# Fitting an antibody to a putative phage repressor

A surface rich in lysine and arginine poses a double problem: the charged tips need water or polar partners, while the hydrocarbon stems offer nonpolar surface to cover. The site studied here, on a putative transcriptional regulator and phage repressor from Bacteroidota, mixed such residues with acids, a short loop with accessible backbone, and a small hydrophobic patch.

No binding was measured for this document; every structure and outcome is a prediction.

Target sequence: MTDLGLYLSRKSVNRSDVSRKTGISKTRLSELSNNKRTKLRANELYLIALAIDVEPCDVFKEVCKKLKLKEEN

Starting antibody Fv: VH: QVQLVQSGAEVKKPGASVKVSCKGSGRSFLFRVIHWVRQAPGQRLEWIGEILPHSSETKYNQKFKGRVTLTVDISASTAYMELSSLRSEDTAVYYCAQQTYHFGGGFDIWGQGTLVTVSS VL: DVVMTQSPLSLPVTPGEPASISCRSSQSLVDSDGNNYLNWYLQKPGQSPQLLIYGASNRASGVPDRFSGSGSGTDFTLKISRVEAEDVGVYYCMQALQSPYTFGQGTKVEIK

Co-folded model of the target and the binder:
Amino acid sequence: MTDLGLYLSRKSVNRSDVSRKTGISKTRLSELSNNKRTKLRANELYLIALAIDVEPCDVFKEVCKKLKLKEEN
Amino acid sequence: QVQLVQSGAEVKKPGASVKVSCKGSGRSFLFRVIHWVRQAPGQRLEWIGEILPHSSETKYNQKFKGRVTLTVDISASTAYMELSSLRSEDTAVYYCAQQTYHFGGGFDIWGQGTLVTVSS
Amino acid sequence: DVVMTQSPLSLPVTPGEPASISCRSSQSLVDSDGNNYLNWYLQKPGQSPQLLIYGASNRASGVPDRFSGSGSGTDFTLKISRVEAEDVGVYYCMQALQSPYTFGQGTKVEIK
Repeated sequence: MTDLGLYLSRKSVNRSDVSRKTGISKTRLSELSNNKRTKLRANELYLIALAIDVEPCDVFKEVCKKLKLKEEN
Repeated sequence: QVQLVQSGAEVKKPGASVKVSCKGSGRSFLFRVIHWVRQAPGQRLEWIGEILPHSSETKYNQKFKGRVTLTVDISASTAYMELSSLRSEDTAVYYCAQQTYHFGGGFDIWGQGTLVTVSS
Repeated sequence: DVVMTQSPLSLPVTPGEPASISCRSSQSLVDSDGNNYLNWYLQKPGQSPQLLIYGASNRASGVPDRFSGSGSGTDFTLKISRVEAEDVGVYYCMQALQSPYTFGQGTKVEIK
């Protein structure tokens, strides 16, 4: 499960409701939640956040929390 | 605190129409499905239909086919239910409600109800 | 339409004792993600309905933990571990899987 998938699961999100509101297919939402190779688009992140009444930045921080800038040896 | 505030009680004659308003607040009004439900005296709750405000997409209980129209005024954060060709059996309290984003499709915010009385 | 059947329809209770309400649907309420589209509401005397349980078993915000929901598919139960005076009213189950969304007959809970 992706970081997005965990976030949505913890908030008990209705995938059908998000799909209806955003136009993102249920199949695509499943891929975004479960397949680590599936890339999340910025517009998808924004629309998902609006559909579940959260600030887009909060979703962004959650899905990006493990990212770090490259360090020099 | 989110609230849905409905218009006041109405008394109508058979054959007339009624338009009930439901004023919401906040940004969630745009993005939550608004449902309409009625309750005749001593009867169970009955789903009338739904509208998604930002797209105006509607679904109706076929029992009311042709008699109910759901609309929204986004700038006023207000949803409307119009029921035409009223009959005495349409006497009921009419509620608006917002659907939660959680799975299960529950209605977590309800208006106070609007009594519509149809009598000759 | 999906038919929702509650039992009992009347439930007199003694304060402090448990209560249990059954809800049965004519079709499975499980969606493709494995979630049940069954919700419980309480309508207190003179008030609008209020959501108690969503998705068969999840308490809505602000609902006391003496309320619990269980079941899956077609058979669901609402339990109140210790009934209090403010719990009186009519309890409804509702399915939201298929349009038209439908409610049970209601279970009137009152203090005996």

Residues are numbered sequentially along each chain, without an antibody numbering scheme. In each round, a script made one swap in the reference, meaning the best design so far, and the two were compared.

## Heavy-chain CDR3 and the target loop

Round 1 tried heavy-chain H102A, and the reference was predicted to remain by far the better binder. The histidine had rested against target S12, between two heavy-chain residues, Y101 and F103, whose backbones hydrogen-bonded to the target loop. With alanine, the antibody could not be placed reliably on the target. Trimming the ring to a methyl group may have removed support for that backbone pairing. The swap was dropped.

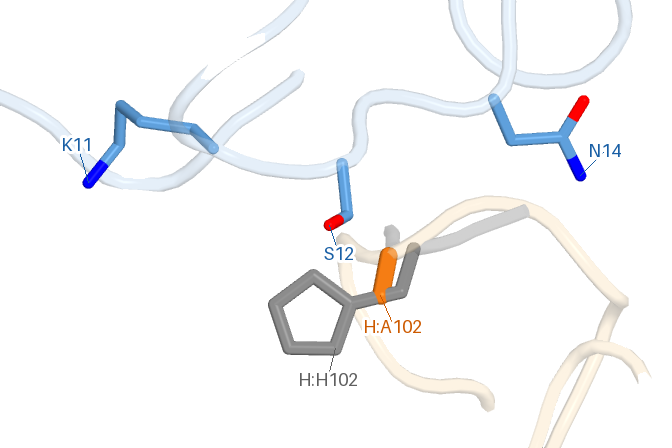
Heavy-chain H102A is overlaid on the reference pose, with the old side chain in gray, the new one in orange, and target K11, S12 and N14 in blue. Here and below, any dashes link polar atoms that lie close in one sampled model; the text counts only contacts that most of the models share.

## Heavy-chain CDR2 and light-chain CDR1

In round 2, after heavy-chain L52I, predicted binding improved. Leucine had lain against target K21, whereas isoleucine lay against target R20, and heavy-chain V33 now met K21. The salt bridge from heavy-chain E57 to target R20 disappeared, as did the contact of heavy-chain Y101 with target K11.

Isoleucine has the same size as leucine but branches closer to the backbone. That shape may have suited the stems of the basic residues well enough to outweigh the losses. This variant became the reference.

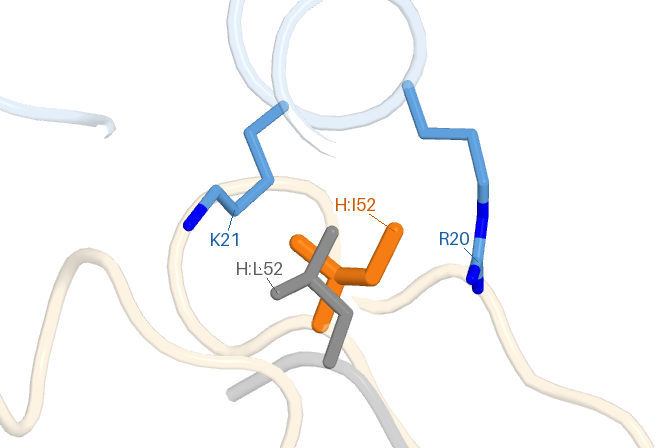
Heavy-chain L52I is shown with target R20 and K21.

Round 3 brought light-chain S32F, expected to bind far more loosely than the reference. The serine had only grazed target K26, yet phenylalanine left no dependable model of the complex. A position that contributes little contact can still lack room for a large ring, although the contacts did not establish the cause here. Serine stayed.

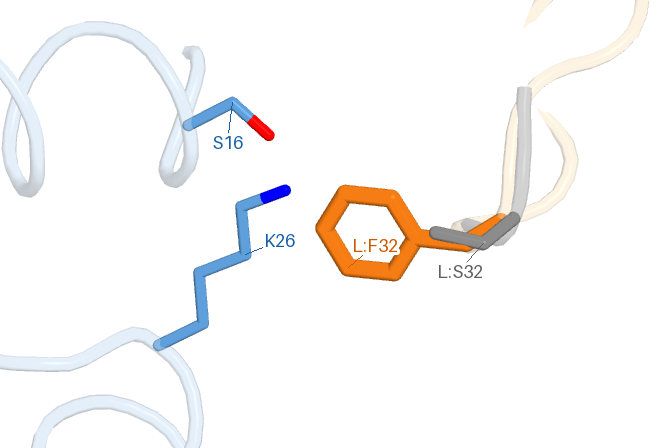
Light-chain S32F is shown with target S16 and K26.

## The rings of heavy-chain CDR3 and CDR1

Against heavy-chain H102S, in round 4, the reference was computed to be much the stronger binder. Histidine had leaned on target S12, while the serine variant found no convincing bound arrangement and was discarded. Since a small polar residue failed as alanine had, the missing property was plausibly bulk.

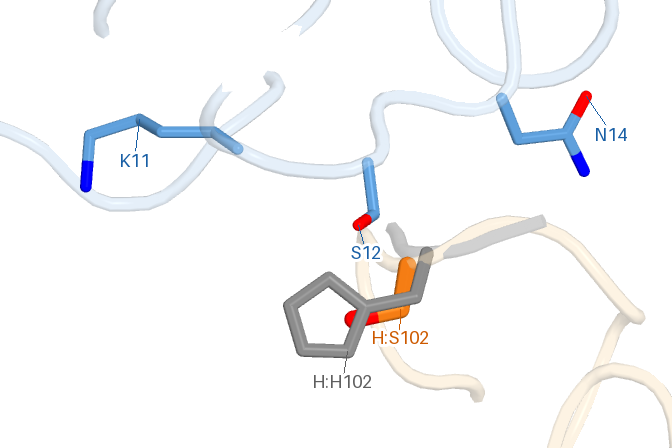
Heavy-chain H102S is overlaid on the reference pose near target K11, S12 and N14.

With heavy-chain Y101F in round 5, modelled binding deteriorated sharply. The tyrosine had nestled against target V13 and I52 and made a backbone-to-backbone hydrogen bond with target N14. Phenylalanine lacks only the hydroxyl, but its complex was too uncertain to interpret. The hydroxyl may have suited the charged rim of this hydrophobic patch, though no specific partner for it was identified. Tyrosine was retained.

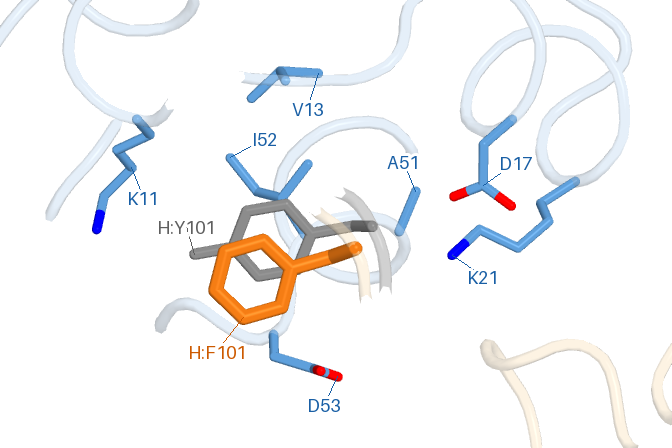
Heavy-chain Y101F is overlaid on the reference pose among target residues including V13, K21, I52 and D53.

Round 6 tested heavy-chain F31Y, predicted to be far looser than the reference. This CDR1 phenylalanine had covered target L50 while its backbone hydrogen-bonded to target K21. No trustworthy placement emerged for the tyrosine variant, which was set aside. A hydroxyl pressed against a nonpolar surface gives up water without gaining a partner, and either that cost or simple crowding could explain the result.

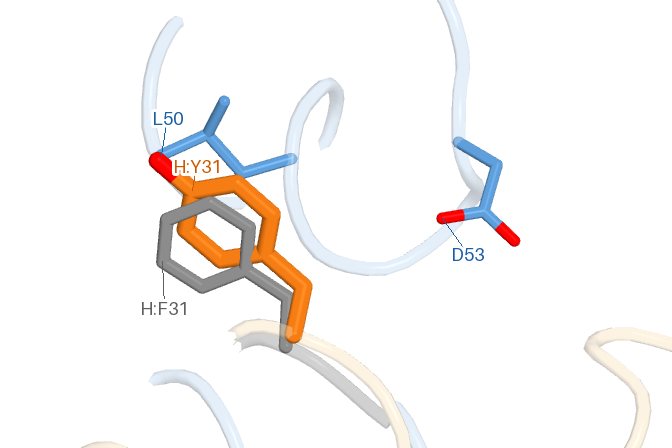
Heavy-chain F31Y is overlaid on the reference pose beside target L50 and D53.

Round 7 introduced heavy-chain Y101W, leaving the reference far ahead in predicted binding. Where tyrosine had fitted against target V13 and I52, tryptophan gave no well-defined complex. Its fused rings may have been too broad for the space. Together with the phenylalanine result, this suggested that aromatic character alone was insufficient, and tyrosine again stayed.

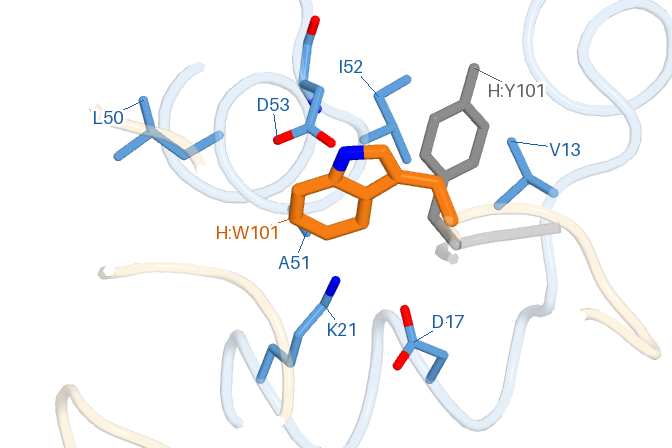
Heavy-chain Y101W is overlaid on the reference pose among target residues including V13, L50, I52 and D53.

## Heavy-chain contacts with the helices and loop

After heavy-chain S55K in round 8, computed binding improved. The serine had made no consistent contact with the target, but lysine formed a hydrogen bond to the backbone of target R20. Meanwhile, heavy-chain V33 lost its contact with target K21.

Adding a positive charge beside arginine and lysine looks unfavorable if only side chains are considered. Backbone carbonyls near the end of a helix can be good acceptors, however, and lysine probably had the length to reach one. The swap joined heavy-chain L52I in the new reference.

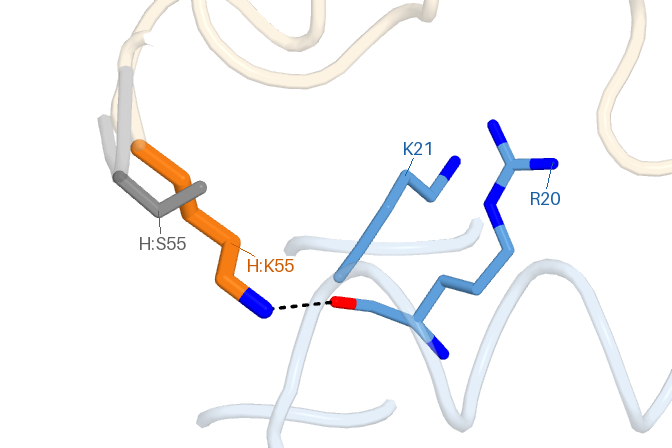
Heavy-chain S55K is shown with target R20 and K21.

Round 9 examined heavy-chain H102L, whose predicted binding was about level with the reference. Leucine sat against target S12 as histidine had. Elsewhere, heavy-chain V33 regained target K21 and heavy-chain F103 reached target V13, without a net benefit. Set beside alanine and serine, leucine suggested that this position needed volume more than histidine's hydrogen-bonding ability. The reference kept its histidine.

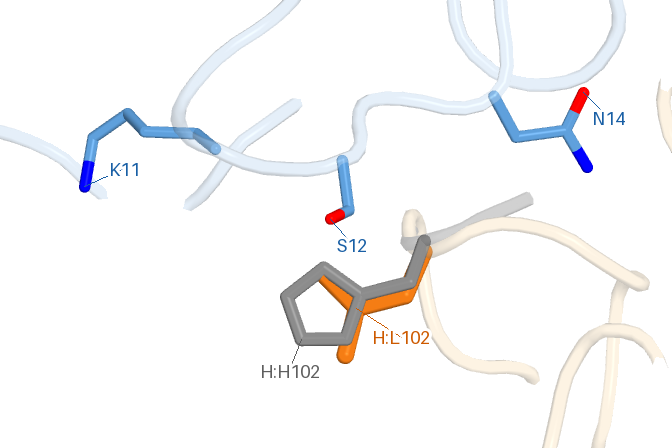
Heavy-chain H102L is shown with target K11, S12 and N14.

When round 10 made the heavy-chain F31D swap, the reference was expected to remain much the better binder. The ring that had covered target L50 was gone, and the variant could not be positioned with any certainty. A short, strongly hydrated carboxylate is a poor companion for leucine. Both replacements tried here added polarity, consistent with a need for a wholly nonpolar side chain. Phenylalanine stayed.

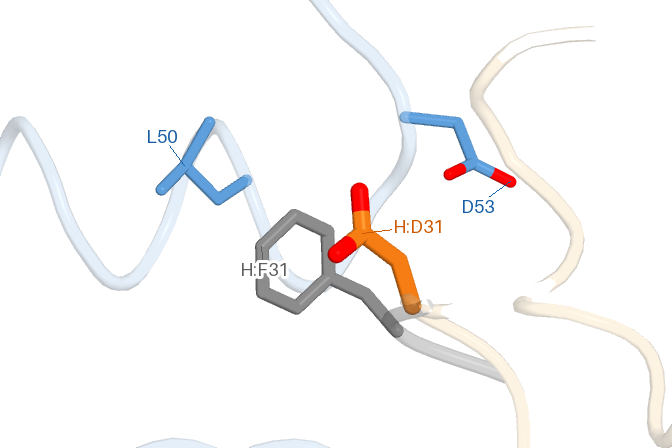
Heavy-chain F31D is overlaid on the reference pose beside target L50 and D53.

## Rings in light-chain CDR1 and heavy-chain CDR2

Following light-chain Y37F in round 11, predicted binding strengthened. Tyrosine had both touched target N14 and hydrogen-bonded to it, whereas phenylalanine kept only the packing. An interface hydrogen bond must repay the bonds to water that its partners surrender, and this one may not have done so. The swap was carried forward alongside heavy-chain L52I/S55K.

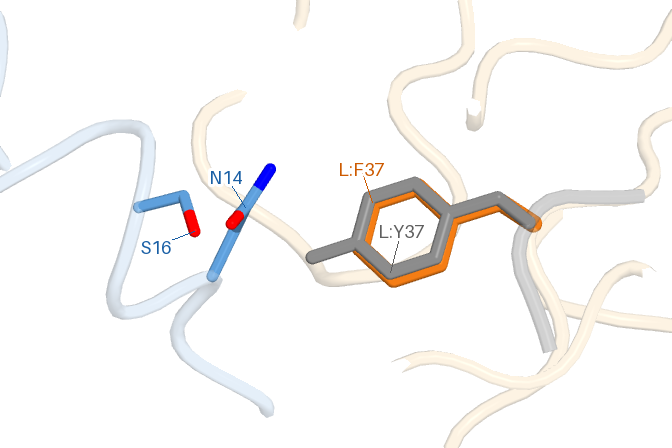
Light-chain Y37F is shown with target N14 and S16.

Round 12 tried heavy-chain H54F, modelled as looser than the reference. By this stage, the histidine both lay against target K21 and hydrogen-bonded to its backbone. Phenylalanine preserved the packing but could not make the bond, and heavy-chain K59 now sat close to the similarly charged target R20. The lost bond was a likely cause, perhaps compounded by that repulsion. The swap was not kept.

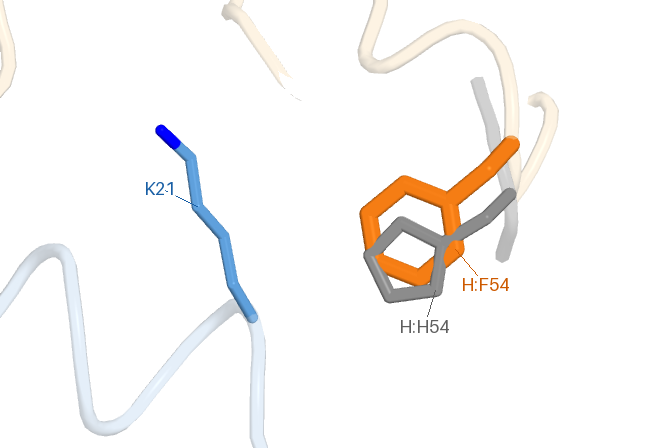
Heavy-chain H54F is shown with target K21.

## The hydrophobic patch and the neighboring helix

Compared with heavy-chain Y101R in round 13, the reference was predicted to bind far better. Its tyrosine was by then touching target K11 again, as well as V13 and I52. Arginine kept the backbone bond to target N14 and the contact with target I52. It also hydrogen-bonded to that isoleucine's backbone and lay against target D53, forming a salt bridge.

Contact with target K11 and V13 was lost, however. The new polar bonds apparently could not compensate for the ring's fit across the patch, so arginine was rejected.

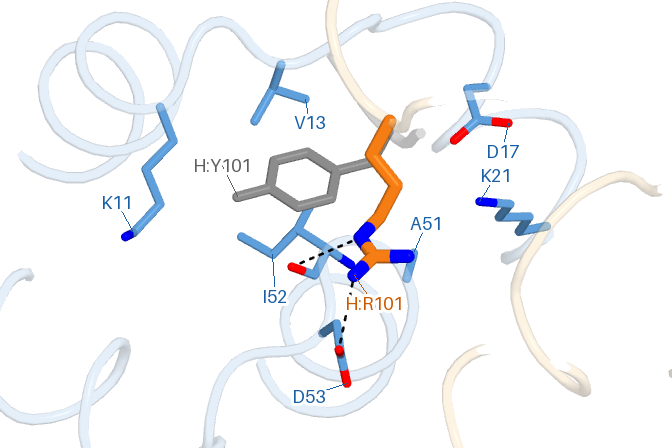
Heavy-chain Y101R is shown among target residues including K11, V13, I52 and D53.

In round 14, after heavy-chain Y101N, computed binding fell steeply. Asparagine retained the backbone bond to target N14, still touched target I52, and added hydrogen bonds to target K21 and D53. It did not reach target K11 or V13, and heavy-chain F103 lost its packing against target N14. As with arginine, extra polar bonds seemed a poor exchange for nonpolar coverage. The reference was unchanged.

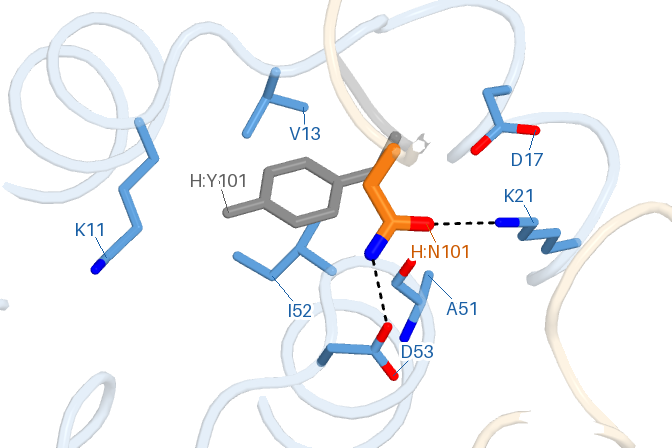
Heavy-chain Y101N is shown among target residues including V13, K21, I52 and D53.

Round 15 tested heavy-chain H54W, expected to bind less tightly than the reference. Tryptophan still lay along target K21 but lacked histidine's hydrogen bond to the backbone. Although tryptophan has a ring NH, its larger frame probably put that donor in an unsuitable place. Both replacements at this position lost the same bond, supporting the inference that it mattered. Histidine stayed.

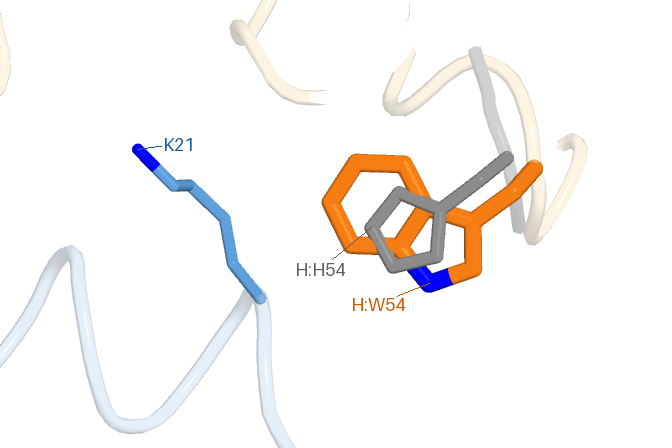
Heavy-chain H54W is shown with target K21.

## The whole interface

The best design combined heavy-chain L52I/S55K with light-chain Y37F. It was predicted to bind far better than the start, with moderate confidence in the modelled interface.

Final sequence: VH: QVQLVQSGAEVKKPGASVKVSCKGSGRSFLFRVIHWVRQAPGQRLEWIGEIIPHKSETKYNQKFKGRVTLTVDISASTAYMELSSLRSEDTAVYYCAQQTYHFGGGFDIWGQGTLVTVSS VL: DVVMTQSPLSLPVTPGEPASISCRSSQSLVDSDGNNFLNWYLQKPGQSPQLLIYGASNRASGVPDRFSGSGSGTDFTLKISRVEAEDVGVYYCMQALQSPYTFGQGTKVEIK

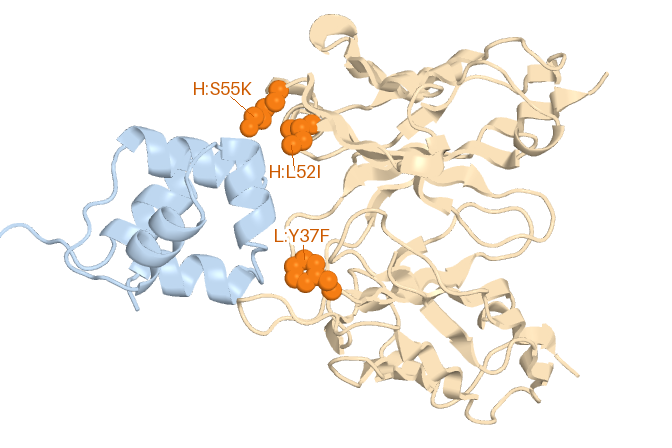
The final complex is shown with the target in pale blue, the antibody in pale orange, and heavy-chain L52I/S55K and light-chain Y37F as orange spheres.

Against this target, the predictions favored closely fitted packing: tyrosine at heavy-chain 101 across target K11, V13 and I52, and phenylalanine at heavy-chain 31 against target L50. Along the target loop, they favored histidine or leucine at heavy-chain 102 and a ring without a hydroxyl at light-chain 37. Beside target R20 and K21, they preferred isoleucine at heavy-chain 52, with histidine at 54 and lysine at 55 bonding to the target backbone.

The final model also paired the backbone of heavy-chain F103 with target S12. Salt bridges joined heavy-chain R27, R32 and E50 to target E55, D53 and R20, respectively, and light-chain D33 to target R15, but no swap tested these positions.

The predictions disfavored small residues at heavy-chain 102, added polarity at heavy-chain 31, larger rings at heavy-chain 54, a bulky ring at light-chain 32, and every replacement tried for heavy-chain Y101, even those that offered new polar bonds.